The target is a peptidase S24/S26A/S26B/S26C domain-containing protein from an Acholeplasmataceae bacterium, possibly just one domain of it.

Target sequence: MIEKIKAREIFDNLAEILAEQDIKIKISGNSMWPFFIDKKTNVRLTKIKSIKKNNVYLFKYQNNYVLHRLIKIKGETLIFQGDGNNAKEIVDKTALVAELVAFENKRLIYTTNKCYRLKVFLYRLLPRRVVIKLFKRVK

The site spans a helix (E9 to I17), strands around I23 to S28 and N64 to L67, and neighboring loops. The binder is a 117-residue nanobody, numbered sequentially along its chain.

Starting binder: QVQLQESGGGLVQAGGSLRLSCAASGSTDVIFATGWYRQAPGKQRELVAVIISRSTRYADSVKGRFTISRDNAKNTVYLQMDSLRPEDTAVYYCNAVVFEDTLEDYWGQGTQVTVSS

A model of the two together, with the target as the first chain:
Amino acid sequence: MIEKIKAREIFDNLAEILAEQDIKIKISGNSMWPFFIDKKTNVRLTKIKSIKKNNVYLFKYQNNYVLHRLIKIKGETLIFQGDGNNAKEIVDKTALVAELVAFENKRLIYTTNKCYRLKVFLYRLLPRRVVIKLFKRVK
Amino acid sequence: QVQLQESGGGLVQAGGSLRLSCAASGSTDVIFATGWYRQAPGKQRELVAVIISRSTRYADSVKGRFTISRDNAKNTVYLQMDSLRPEDTAVYYCNAVVFEDTLEDYWGQGTQVTVSS
Repeated sequence: MIEKIKAREIFDNLAEILAEQDIKIKISGNSMWPFFIDKKTNVRLTKIKSIKKNNVYLFKYQNNYVLHRLIKIKGETLIFQGDGNNAKEIVDKTALVAELVAFENKRLIYTTNKCYRLKVFLYRLLPRRVVIKLFKRVK
Repeated sequence: QVQLQESGGGLVQAGGSLRLSCAASGSTDVIFATGWYRQAPGKQRELVAVIISRSTRYADSVKGRFTISRDNAKNTVYLQMDSLRPEDTAVYYCNAVVFEDTLEDYWGQGTQVTVSS
């Protein structure tokens, strides 16, 4: 029987590294479509510097780790949703592990980029039914 | 899907050295962390060394004696084990971590390291 404690140990080491430097990873999966593309997008993660709506965070959820967008703040409670998902995740602020500050599909885009932030804002105005239909057409 | 194959284990006298290799195949470009774990008989599996991005971390029990390194061209991670002690006797496992919507782990089959007194 394979023990599952390894994920916890890796994330303890991740937090120590993030205190000193950014970490770049290539993501896979479609939960952050259309902003992050399966097996193409590199993301840059740093230690938590701020908690802002529409930022993307790595956080603990149900004995695993998720990289999704913060869509609502209710005091100490944070509500997340993948850009290409209908499901939501509800966590406490203490679940946060890392903050996404940049990503690269073809070129590097920092999350402070105004054009990017406008695109996120406009995208999040779409009904989830429309979003899911758009995703199905691409795939 | 990532597949991992360890090699390089064996029997060595205390004070000796071994180099373990972990060759990765499949979707290797999405691996963001690779590490070595070990499990001695009757004990829980423990982290030995890990590479996350460009940074390395070691368990206190092996610092200064073991070195983890990566050859990206060969998709292979190495564990150089020097000044081996009988306490280092264990099955050593390679692990790879990817982000496939959530964190996912892949494991090798393990390679036995036995350090004789």

All structures and changes in binding here are computed, not measured. Each variant is made from, and compared with, the best design so far, called the reference.

Once F99L is introduced in CDR3, the predicted interaction with the target strengthens. The phenylalanine lies against target L58, Y65, V66 and L67. Leucine keeps L58, L67 and the hydrogen bonds to target S28, suggesting that a smaller aliphatic side chain fits this hydrophobic patch more comfortably. This variant becomes the reference.

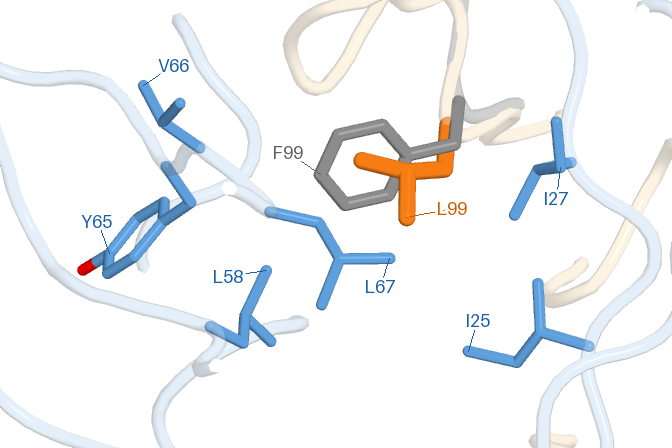
F99L near target L58, Y65, V66 and L67, with the old side chain gray, the new one orange and target residues blue. Throughout, dashed lines are the polar contacts of just the one model drawn; the description keeps to bonds found in a majority of the models.

Under D101T, also in CDR3, the predicted affinity moves downward. The aspartate pairs its backbone with target S28 and hydrogen-bonds to the backbone of N30 and to S31. Threonine only grazes the area, probably because it cannot replace a carboxylate as an acceptor for this loop. D101 stays.

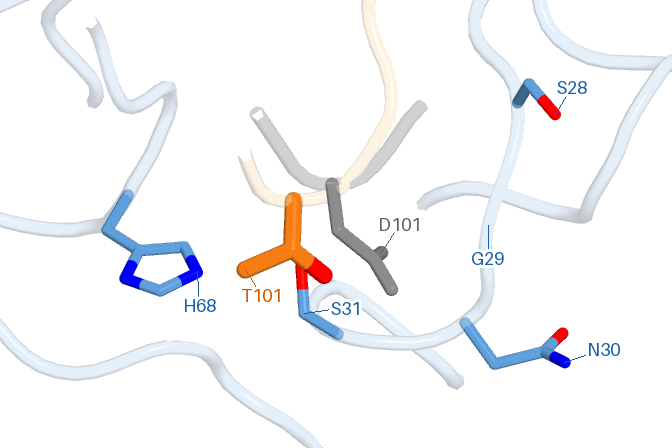
D101T beside target S28, G29, N30 and S31.

The complex with the binder bearing D101L is predicted to be far looser than with the reference. The variant cannot be placed reliably on the target, so its contacts are unknown. Leucine has no side-chain hydrogen-bonding groups, which again points to a need for the aspartate's polar contacts.

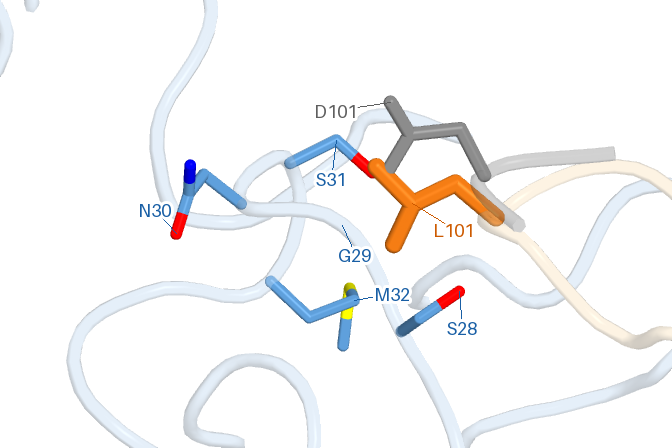
D101L with target residues S28 to M32.

Once V30Q and I52W are introduced together, the predicted interaction weakens sharply. In the reference, V30 in CDR1 touches target K26 and K39, while I52 in CDR2 sits against target I10, N13, L14 and I17. No dependable binding geometry emerges for the variant. Tryptophan may be too bulky against the helix, but either mutation could be responsible, and neither is kept.

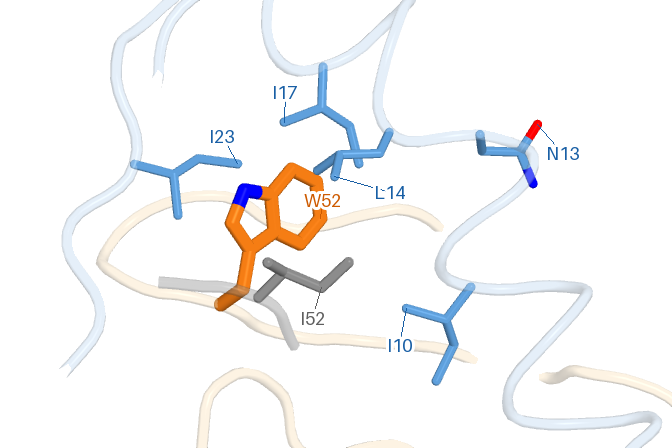
I52W near target I10, N13, L14 and I17.

Under D105E in CDR3, the predicted affinity moves upward. Both residues hydrogen-bond to the backbone of target A7, but glutamate also rests against K6 and A7, and binder L103 gains contact with K6. The extra methylene plausibly lets the acid settle along this loop, outweighing a lost hydrogen bond from binder T102 to target N64. This variant becomes the reference.

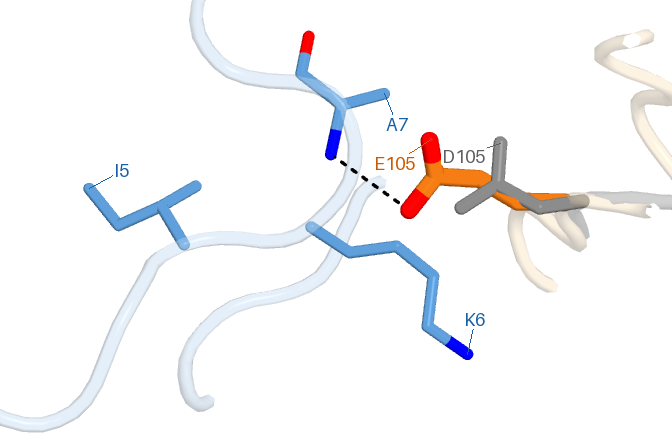
D105E beside target I5, K6 and A7.

The complex with the binder bearing R57V in CDR2 is likely looser than with the reference, by prediction. Arginine lies along target N13 and I17 and forms salt bridges with E16 and E20. Valine reaches only N13, so the loss of both length and positive charge probably explains the decline. R57 stays.

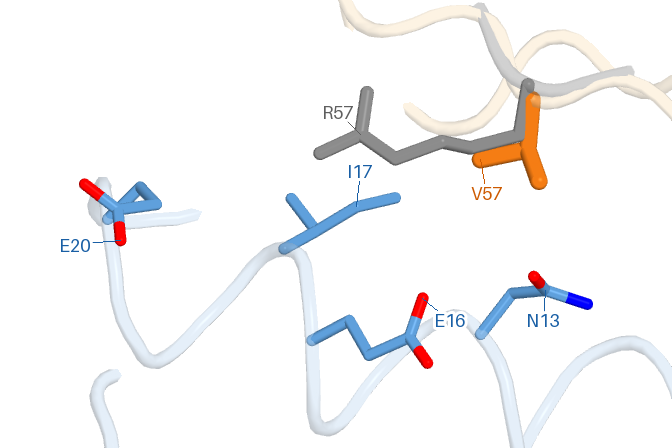
R57V facing target N13, E16, I17 and E20.

Once R57S and E105Y are introduced, the predicted interaction weakens greatly. Serine hydrogen-bonds to target N13 but gives up I17 and the salt bridges. Tyrosine still touches target A7, but loses the hydrogen bond to its backbone and the contact with K6. Both positions shed charge and contacts, so the cost cannot be divided between them. The pair is dropped.

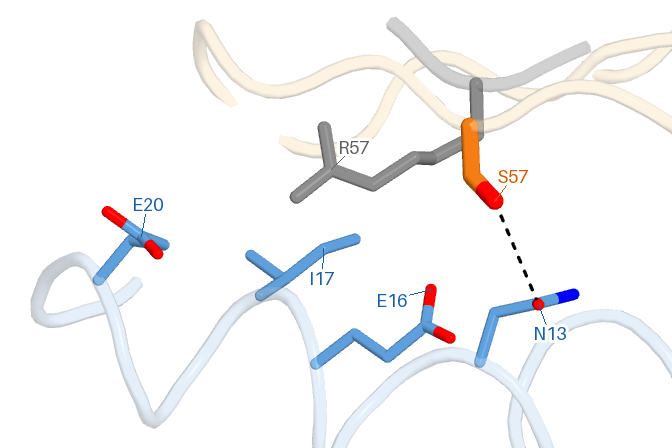
R57S facing target N13, E16, I17 and E20.

Under S55T with L99V, the predicted affinity moves steeply downward. In the reference, S55 in CDR2 touches target I17 and hydrogen-bonds to Q21, and L99 meets target L58 and L67. The variant's placement is too uncertain to show new contacts. Valine may be too short for the patch, or threonine may crowd the helix. Neither is carried forward.

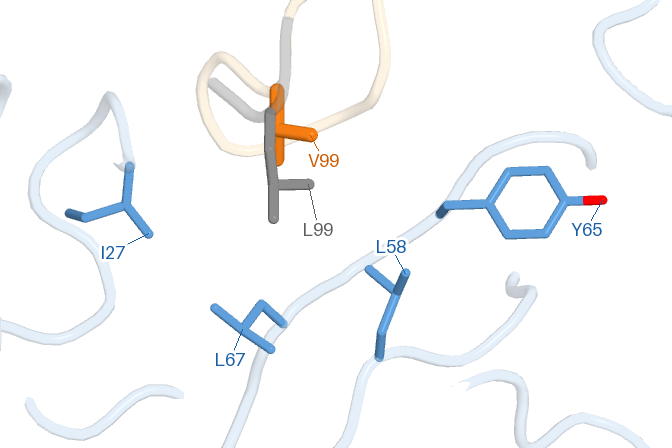
L99V near target I27, L58, Y65 and L67.

The complex with the binder bearing S55A and L103V is predicted to be tighter than with the reference. Alanine keeps target I17 while giving up the hydrogen bond to Q21. In CDR3, valine retains leucine's contacts with target K6, F11 and Y65 and its backbone hydrogen bonds to N64 and Y65. Binder V97 also gains contact with target A7. Smaller side chains may allow a closer fit, though neither mutation can be credited alone. Both enter the reference.

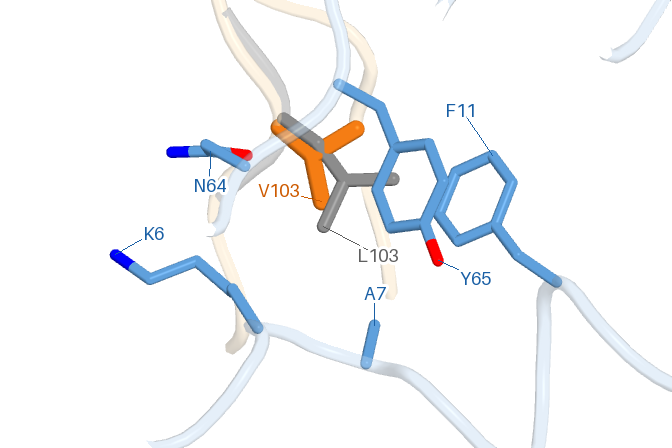
L103V among target K6, A7, F11, N64 and Y65.

Once E100Q is introduced in CDR3, the predicted interaction persists essentially unaltered. Glutamate and glutamine both lie against target S28, so the charge seems to matter little here. The reference keeps E100.

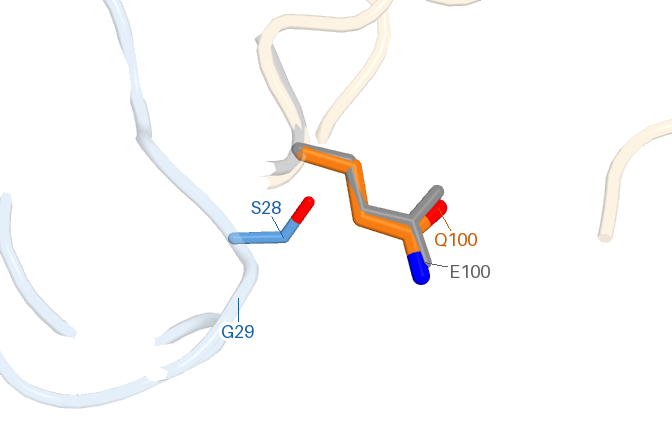
E100Q beside target S28 and G29.

Under S27E with I52T, the predicted affinity moves far downward. In the reference, S27 in CDR1 hydrogen-bonds to target K39, and I52 covers target N13, L14 and I17. The variant has no trustworthy modelled arrangement. A smaller, more polar threonine could leave the helix poorly covered, but S27E may also contribute. Both are discarded.

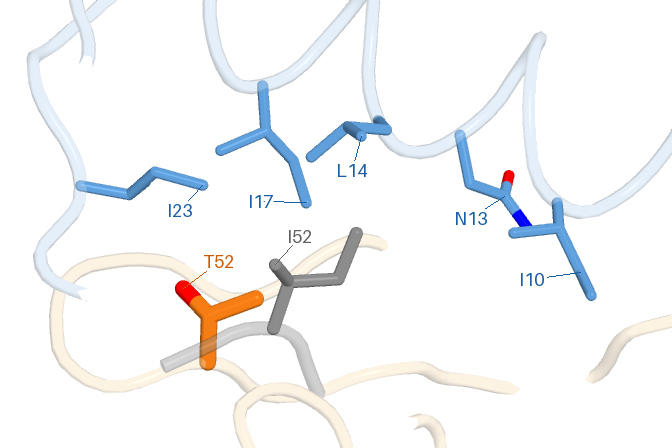
I52T near target I10, N13, L14 and I17.

The complex with the binder bearing F32S in CDR1 is expected to be much looser than with the reference. Serine still touches target F11 and I25, as phenylalanine does, but presumably buries far less of their hydrophobic surface. Binder I52, L99 and V103 each lose a contact, and gains elsewhere apparently do not compensate. F32 stays.

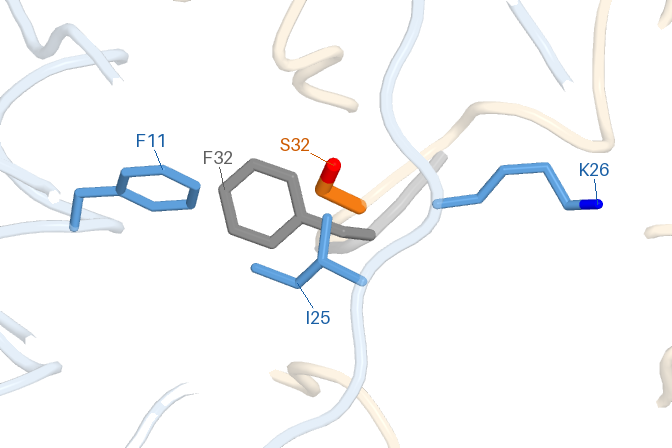
F32S beside target F11, I25 and K26.

Once D29G is introduced in CDR1, the predicted interaction remains about the same. Aspartate rests against target K26, whereas glycine hardly reaches it, and binder V30 loses K26 as well. Contact with this lysine appears to contribute little. The reference is unchanged.

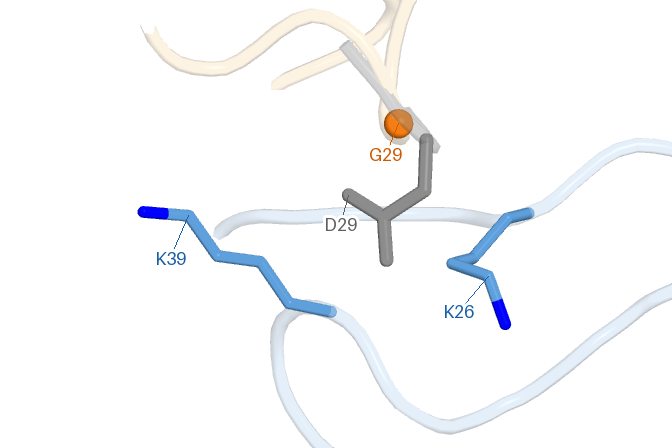
D29G near target K26 and K39.

Under V98P in CDR3, the predicted affinity moves sharply downward. Valine only brushes target S28, so its contacts do not explain the result, and the variant cannot be positioned with confidence. Proline restricts the backbone and removes an amide hydrogen, which may distort the stretch where binder L99 and D101 pair with target S28. V98 stays.

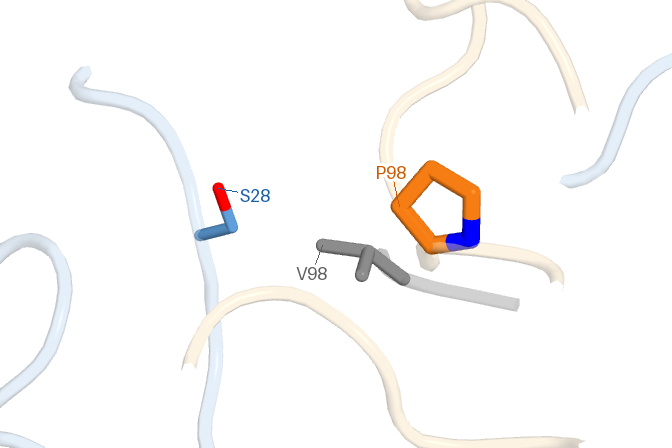
V98P next to target S28.

The complex with the binder bearing S53D in CDR2 is predicted to be much like that with the reference. Both residues touch target I23 and hydrogen-bond to the backbone of K24. Aspartate adds contact with K24 but forms no salt bridge, while binder I52 loses target N13. The mutation is not kept.

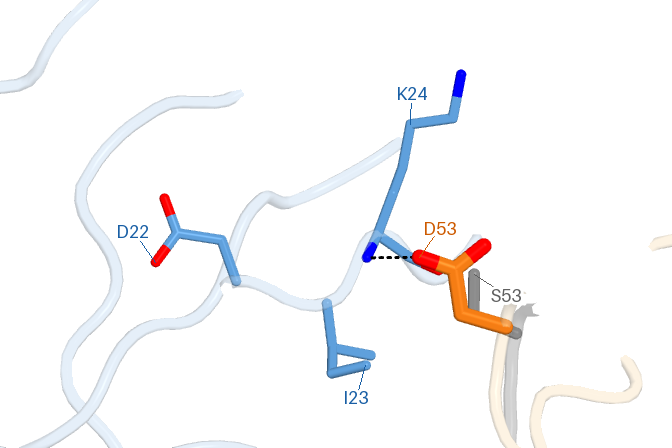
S53D beside target D22, I23 and K24.

The best design overall carries S55A, F99L, L103V and D105E. It is predicted to bind far better than the starting nanobody, and its interface is modelled with confidence.

Final binder: QVQLQESGGGLVQAGGSLRLSCAASGSTDVIFATGWYRQAPGKQRELVAVIISRATRYADSVKGRFTISRDNAKNTVYLQMDSLRPEDTAVYYCNAVVLEDTVEEYWGQGTQVTVSS

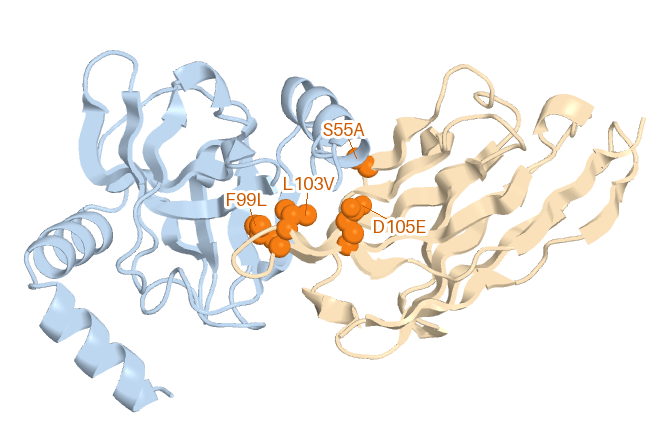
The final complex, with the target pale blue, the binder pale orange and the mutated side chains as orange spheres.

The predictions favor a binder whose CDR3 pairs its backbone with target S28 and Y65, supported by well-fitted hydrophobic side chains. These include leucine at binder position 99 against target I25, L58 and L67, and phenylalanine at 32 against target F11 and I25. Alanine at 55 and valine at 103 are favored as a pair. Isoleucine at 52 is worth keeping against the helix, although its replacements appear only alongside other mutations.

Among polar positions, the predictions favor aspartate at 101 for target N30 and S31, and glutamate at 105 for target K6 and A7. They also favor arginine at 57 along target N13 and I17, though its salt bridges are absent from the final model. Binder positions 29, 53 and 100 tolerate the mutations tried without gain. The changes to avoid are proline at 98, a small polar residue at 32, a short side chain at 57, and threonine or leucine in place of D101.